# Mutating a nanobody against human SPTBN5

The target was a segment of human spectrin beta chain, non-erythrocytic 5 (SPTBN5).

Target sequence: TPTMEGSLEFKQHLLPGGRQPSSSSWDSCRGNLQGSSLSLFLDERMAAEKVASIALLDLTGARCERLRGRHGRKHTFSLRLTSGAEILFAAPSEEQAESWWRALGSTAA

Starting nanobody: EVQVVESGGGLVQPGGSLRLSCAASGFTFSNYDYAMGWYRQAPGNQHERVAIITSGGSTNYPDSVKGRFTISRDNAKNTGYLQMNSLKSEDTAVYYCATRVDYTFSGVWDYWGQGTQVTVSS

Backbone model:
Amino acid sequence: TPTMEGSLEFKQHLLPGGRQPSSSSWDSCRGNLQGSSLSLFLDERMAAEKVASIALLDLTGARCERLRGRHGRKHTFSLRLTSGAEILFAAPSEEQAESWWRALGSTAA
Amino acid sequence: EVQVVESGGGLVQPGGSLRLSCAASGFTFSNYDYAMGWYRQAPGNQHERVAIITSGGSTNYPDSVKGRFTISRDNAKNTGYLQMNSLKSEDTAVYYCATRVDYTFSGVWDYWGQGTQVTVSS
Repeated sequence: TPTMEGSLEFKQHLLPGGRQPSSSSWDSCRGNLQGSSLSLFLDERMAAEKVASIALLDLTGARCERLRGRHGRKHTFSLRLTSGAEILFAAPSEEQAESWWRALGSTAA
Repeated sequence: EVQVVESGGGLVQPGGSLRLSCAASGFTFSNYDYAMGWYRQAPGNQHERVAIITSGGSTNYPDSVKGRFTISRDNAKNTGYLQMNSLKSEDTAVYYCATRVDYTFSGVWDYWGQGTQVTVSS
């Protein structure tokens, strides 16, 4: 059973090594937090079948920070991985953003 | 050092076809879990995802291109492809290839190309 799952939007702000992506825009996914890993799936069907995630992010040593109204979205938080990559997330509500922030922060610690 | 380079862009009439290539060096596609994606940006617009393929071969497309665009990859050639059929003027954009090749130390996308221009003349 996942520690947490739900709909998110994400935006890759920095690539590994702190590099800038050629393209950066918000995209939709379903997030699934299990253990120290966050899986991102393209839609609910793929998430339910646990097939074809587009990313599996290792949260060990990661930092998670609450953001408010950044990059054209409200309920946002950031996730900085040890690779130097930074992904911004937006949740459907402030309550869900808080829940994700708590769950990710607890896992990263 | 890993490099990703797009090619195959150009000028085409409405209804025409183009195949874009995304050539990678510095790593090998075979036997790795990875994703590849194509994004595009027209002047004055935000970037738009147009195709994703996962390591398992599952694909995802937005409605604007579904049925017309096909993403694929050839692991022996370290190359991904975007087949674009039935092109429309609104497909005019710079197209970017993105890859994710390392699950333990990566972001969502690890490497991006510099882009290739597609122009569909009306």

Every structure and outcome here was predicted by a model, and no binding was measured. Residues are numbered sequentially along each chain, without an antibody numbering scheme.

The target's site combined strands, carrying hydrophobic F10, I54, A55, L56 and I87 alongside polar Q12, with a loop spanning L15 to S25. The nanobody's third binding loop, CDR3, reached both regions. Its CDR2 lay against target L42, A52 and I54, while its framework met the target's loop and D27.

Each candidate was built from the best design so far, the incumbent, and compared with it.

## Candidate 1: I52→Y + R100→M

I52→Y + R100→M ranked far worse. In the starting design, I52 of CDR2 rested against target L42 and I54, while R100 of CDR3 touched target A55 and hydrogen-bonded to the L56 backbone. The mutant could not be placed reliably. Tyrosine may have been too bulky, and methionine cannot replace arginine's side-chain hydrogen bond, but neither mutation was tested alone.

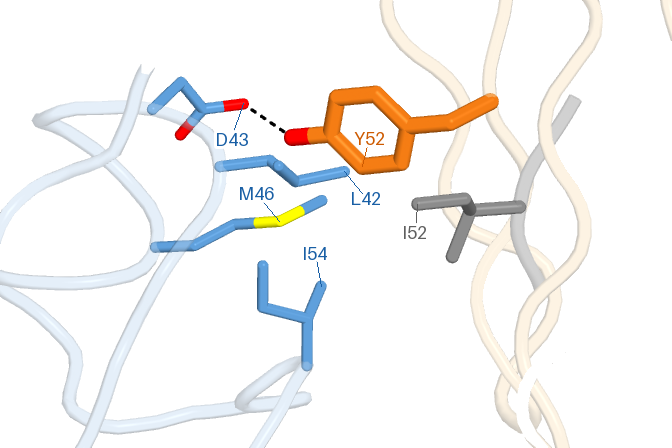
I52→Y near target L42 and I54, with the old side chain gray, the new one orange and target residues blue. These views use one predicted model apiece and draw its polar contacts as dashes; only those that persist from model to model count as bonds in the text.

## Candidate 2: D102→G + V108→I

D102→G + V108→I was expected to enhance affinity and became the incumbent. Within CDR3, position 102 made no lasting target contact either way. I108 kept valine's backbone hydrogen bond to target Q12 and its packing with F10 and I87, while trading contact with A55 for Q12. The extra carbon may have filled this hydrophobic patch better. Binder S106 also gained a backbone hydrogen bond to target S83.

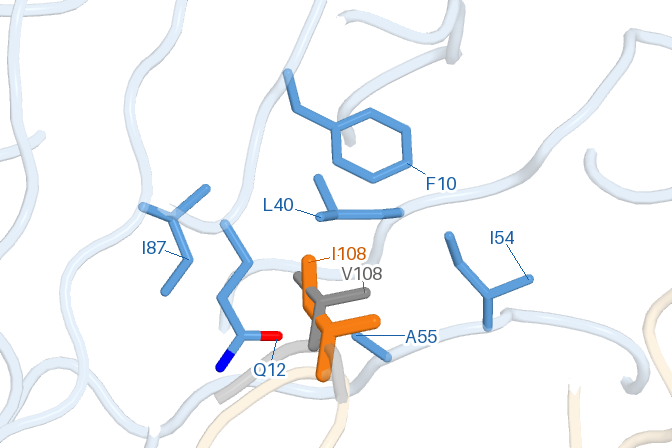
V108→I among target F10, Q12, A55 and I87.

## Candidate 3: G102→D + W109→L

With G102→D + W109→L, the modelled interaction got much weaker. Binder W109 had hydrogen-bonded to target Q12 through its backbone, and the mutant found no dependable placement. Leucine can form the same bond, so tryptophan's ring may have helped shape CDR3, although the return of D102 could also have mattered.

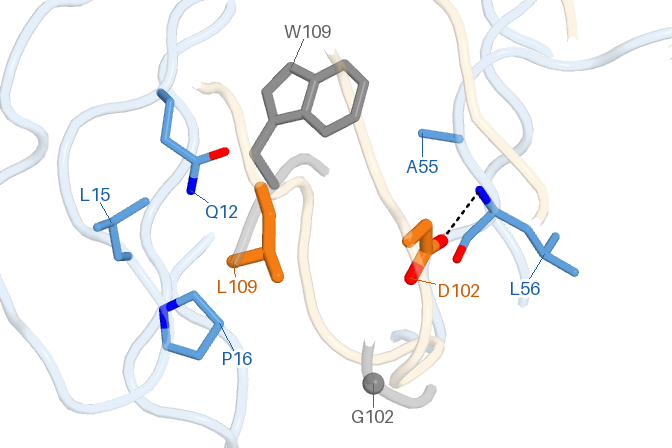
W109→L and G102→D, with target Q12, L15, P16, A55 and L56.

## Candidate 4: T99→A + G102→D

T99→A + G102→D was expected to be a much weaker binder. Neither CDR3 position consistently touched the target, before or after. Elsewhere, binder Y111 lost contact with target R19, and binder R49 regained packing against target D27. These shifts did not clearly explain so large a drop.

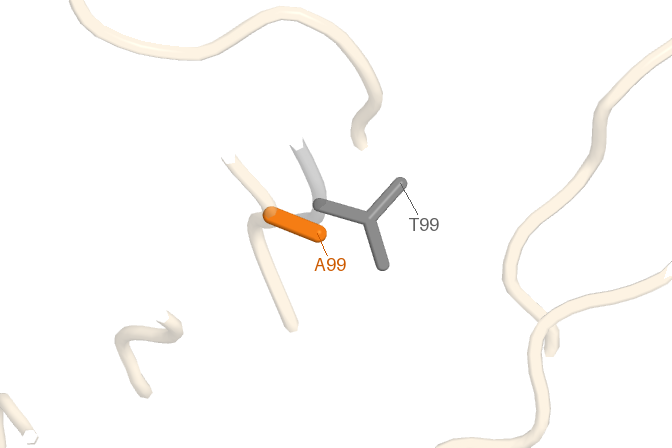
T99→A, with no target residue close enough to draw.

## Candidate 5: G102→D + Y103→F

G102→D + Y103→F ranked far worse than the incumbent. Binder F103 reached target L56, whereas the incumbent's tyrosine had no stable contact, but binder F105 lost touch with target D58. The new hydrophobic contact may have come at the cost of rearranging CDR3.

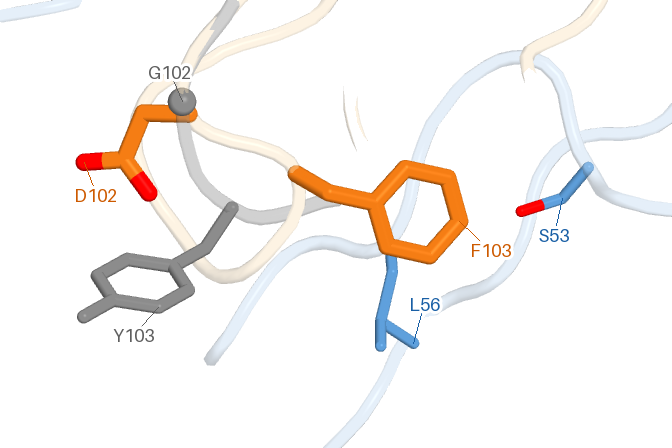
Y103→F and G102→D near target S53 and L56, with the old binder laid onto the new pose.

## Candidate 6: N60→Y + G102→D

N60→Y + G102→D was expected to reduce affinity. In CDR2, N60 had touched target L42, while the larger tyrosine met R45, M46 and V51 instead. Framework H47 gained hydrogen bonds to target S25, but binder F105 again lost target D58. The added contacts apparently did not make up for those surrendered.

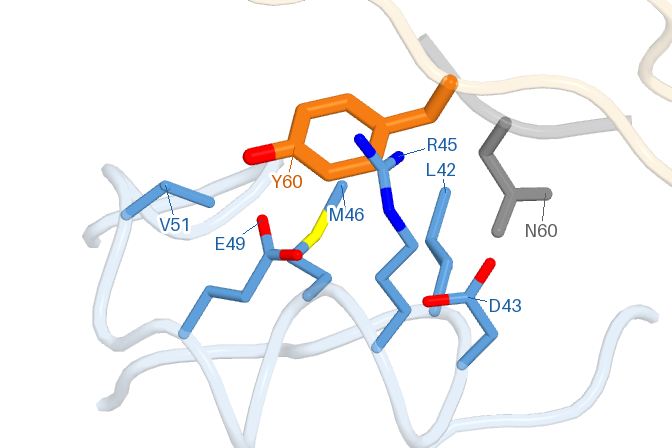
N60→Y beside target L42, R45, M46 and V51.

## Candidate 7: G102→D + W109→F

G102→D + W109→F made the modelled interaction far weaker. Where binder W109 had bonded to target Q12, the prediction was now too uncertain to assign contacts. Like leucine, phenylalanine was tried only alongside D102, but both results suggested that a smaller hydrophobic residue could not stand in for tryptophan.

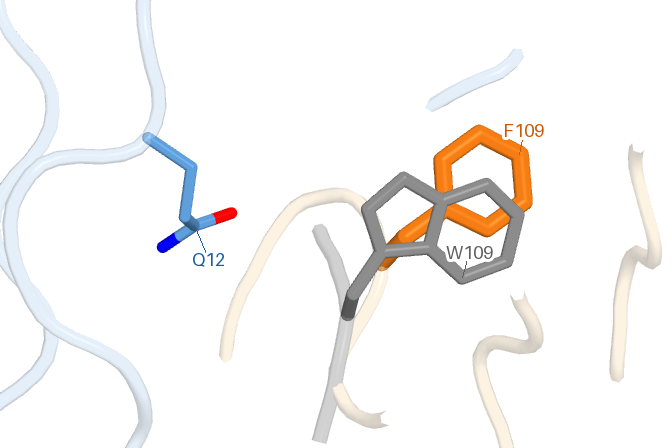
W109→F next to target Q12.

## Candidate 8: G102→D + F105→W

G102→D + F105→W ranked better and took over as incumbent. Binder F105 had lain against target L56 and D58, and the broader tryptophan ring kept both and added L57. Binder I108 also reached target I54. D102 still had no steady partner, making wider coverage of the strand the likelier explanation. Aspartate at 102 was evidently tolerable, so it probably did not explain the earlier losses by itself.

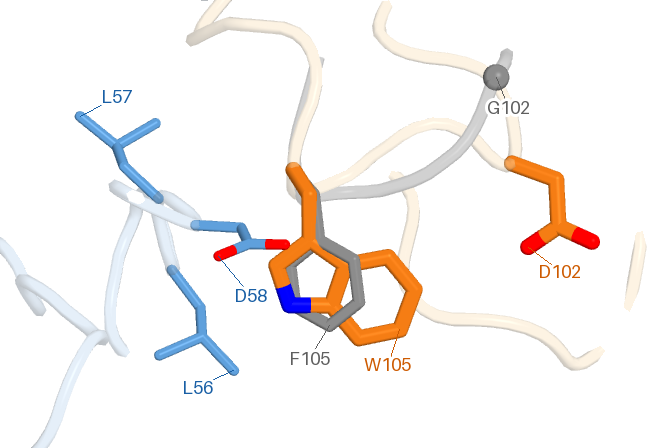
F105→W and G102→D, with target L56, L57 and D58.

## Candidate 9: T54→S + S58→E + W105→F

T54→S + S58→E + W105→F was expected to reduce affinity sharply. In CDR2, T54 and S58 had only grazed target S53 and A52, respectively, while binder W105 had covered target L56 to D58. No reliable complex emerged, so the effects of two smaller side chains and an added negative charge could not be separated.

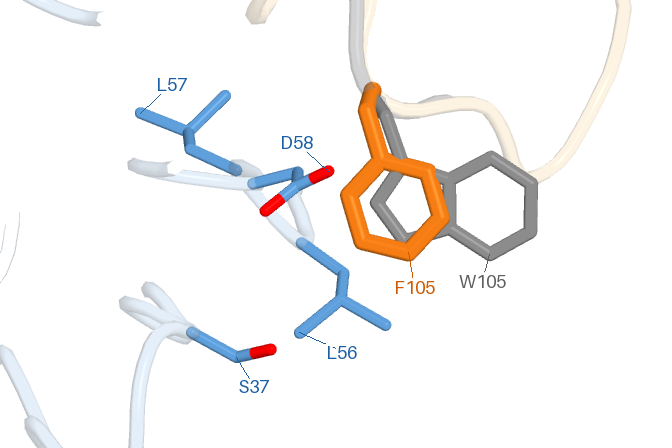
W105→F near target S37, L56, L57 and D58.

## Candidate 10: V101→P + W105→F

V101→P + W105→F ranked much worse. Binder position 101 had no regular contact in either form, but F105 merely brushed target D58, giving up tryptophan's hold on L56 and L57. Phenylalanine had packed well here before, so proline's rigid backbone may have distorted CDR3.

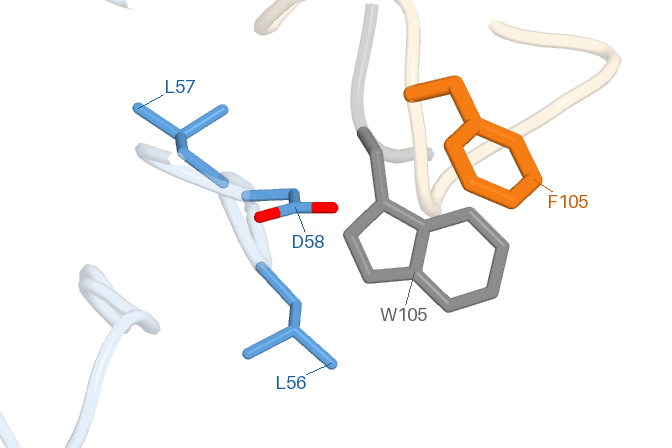
W105→F alongside target L56, L57 and D58.

## Candidate 11: T54→Y + W105→F

T54→Y + W105→F was expected to be a stronger binder, and both mutations were carried forward. Binder T54 had skimmed target S53, whereas tyrosine spread across M46, A52, S53 and I54. This larger CDR2 footprint plausibly outweighed two losses in CDR3, where position 105 let go of target L57 and I108 of target I54.

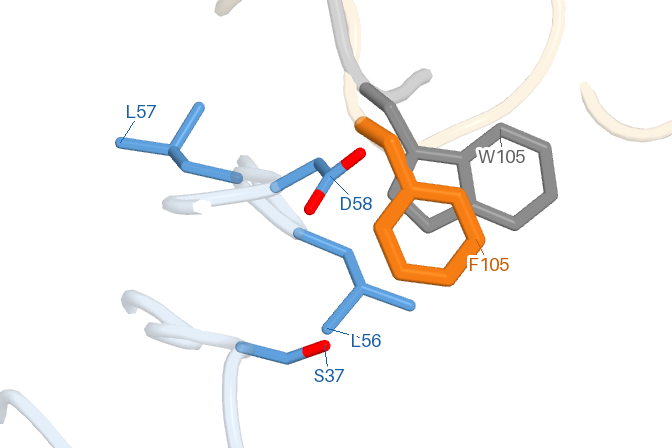
W105→F with target S37 and L56 to D58.

## Candidate 12: Y54→T + S106→H

The modelled interaction got weaker with Y54→T + S106→H. Of tyrosine's four target partners, threonine retained only A52. Binder H106 preserved the backbone hydrogen bond to target S83 and added packing there, which pointed to the shrunken CDR2 contact as the likelier cost.

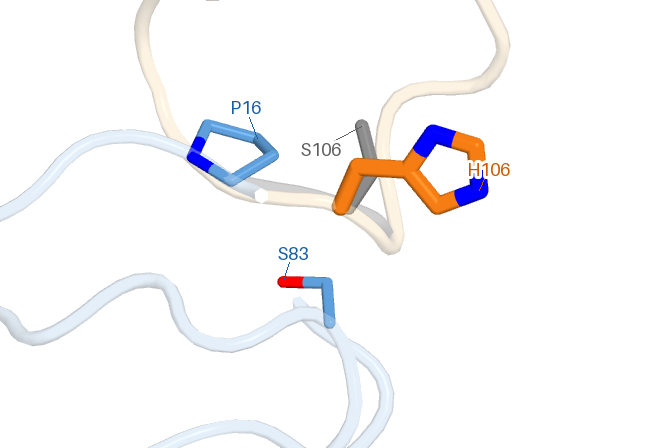
S106→H near target P16 and S83.

## Candidate 13: Y54→V + F105→Y + G107→A

Y54→V + F105→Y + G107→A ranked better, giving a new incumbent. Binder V54 touched only target A52, but CDR3 settled differently. Its Y105 stayed against target L56 and formed a backbone-to-backbone hydrogen bond with D58, a bond that did not involve the new hydroxyl.

Binder A107 met target P16, replacing glycine's faint contacts with A55, L57, L81 and A85. Binder I108 gained target L40 and I54 while losing its packing with Q12. A better-seated CDR3 may have offset the smaller residue at 54, though no single mutation could be credited.

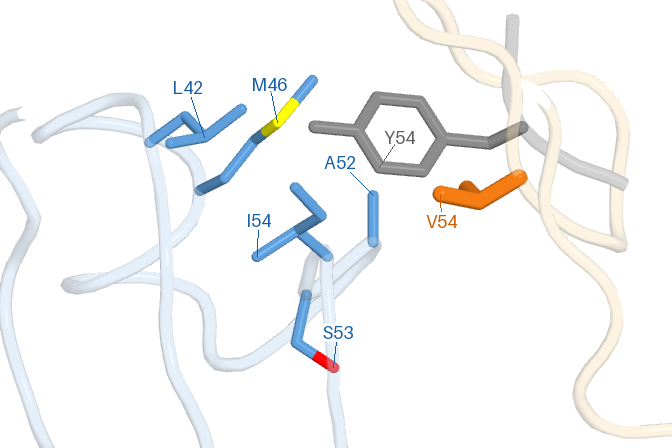
Y54→V near target M46, A52, S53 and I54.

## Candidate 14: D110→E

D110→E alone was expected to reduce affinity. Glutamate kept this CDR3 position's backbone hydrogen bond to target R19 but lost its contact with P16, and new contacts around CDR2 did not compensate. With the charge unchanged, the shorter aspartate probably fitted this target loop better.

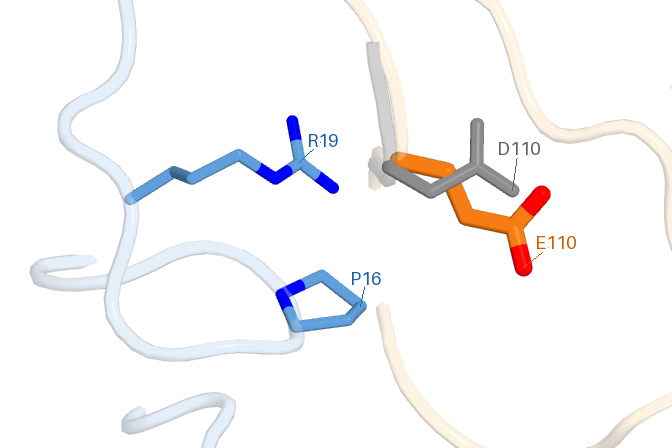
D110→E beside target P16 and R19.

## Candidate 15: V54→T + Y105→F + A107→F

V54→T + Y105→F + A107→F was expected to be a far weaker binder. The original residues had engaged target A52, L56, D58 and P16, and the mutant could not be positioned with confidence. Binder T54 and F105 had both appeared in earlier incumbents, making the bulky ring at 107 the main suspect.

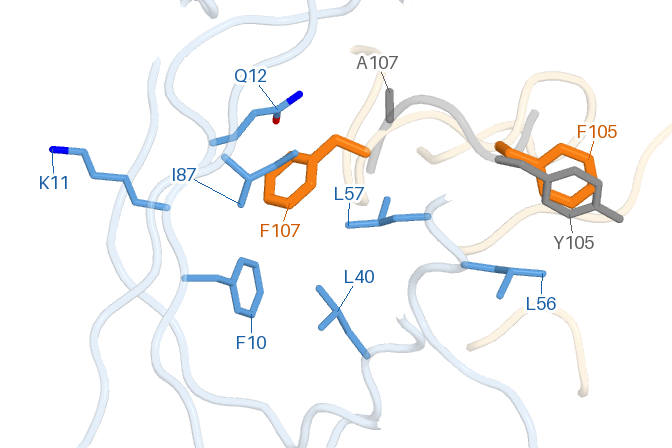
A107→F and Y105→F, with target F10, Q12, L56, L57 and I87.

## Candidate 16: A107→Y + I108→L

A107→Y + I108→L left the modelled interaction much weaker. Binder Y107 kept target P16 and added S83, but binder L108 lost target L40, A55 and I87. Three backbone hydrogen bonds also disappeared, from binder positions 105, 106 and 108 to target D58, S83 and Q12. Bulk at 107, leucine's different branching, or both may have unseated CDR3.

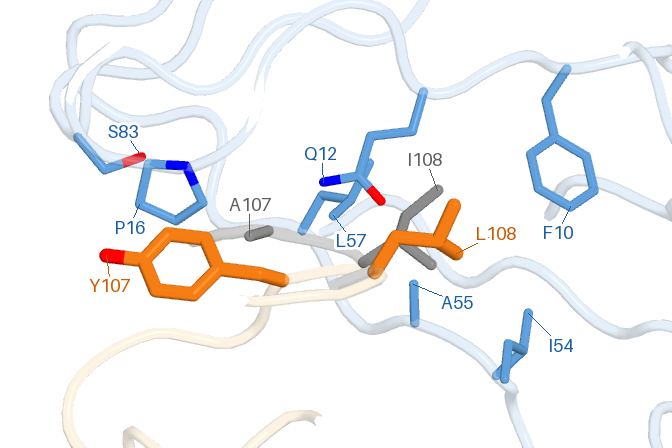
I108→L and A107→Y among target F10, Q12, P16, I54 and S83.

## The resulting design

Candidate 13 was the best overall, ranking far better than the start with a confidently predicted interface. Its net mutations were T54→V + F105→Y + G107→A + V108→I.

Final sequence: EVQVVESGGGLVQPGGSLRLSCAASGFTFSNYDYAMGWYRQAPGNQHERVAIIVSGGSTNYPDSVKGRFTISRDNAKNTGYLQMNSLKSEDTAVYYCATRVDYTYSAIWDYWGQGTQVTVSS

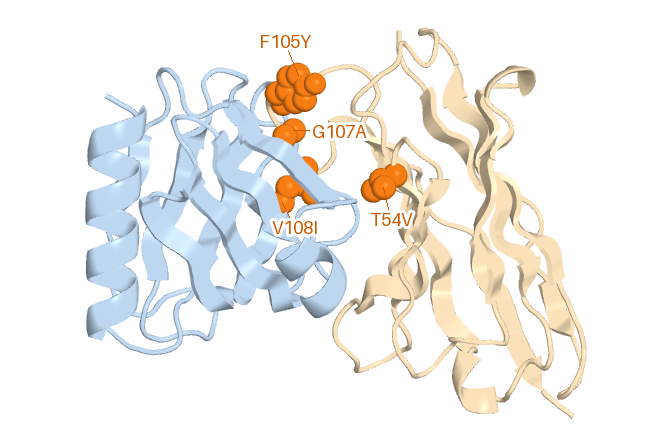
The final complex, with the target pale blue, the binder pale orange and side chains that differ from the start as orange spheres.

## What this target wants from a binder

The predictions favored a CDR3 that combined hydrophobic packing with backbone hydrogen bonds to target Q12, R19, D58 and S83. At its center was isoleucine at 108, set against target F10, L40, I54, A55 and I87. Around it, the preferred binder residues were an aromatic at 105, a small residue at 107, tryptophan at 109 and aspartate at 110.

Binder position 54 was more permissive, with tyrosine and valine each appearing in an improved design. The best design retained I52, N60 and R100, along with framework H47, Y96 and W112 against the target's serine-rich loop and a salt bridge from binder R49 to target D27.

The predictions disfavored glutamate at binder position 110. Less certainly, because they came with other mutations, they also disfavored large rings at 107, leucine at 108, smaller residues at 109, and the substitutions tried at 99, 100, 101 and 103. Extra contacts were no guarantee of higher predicted affinity, especially when CDR3 lost part of its hold.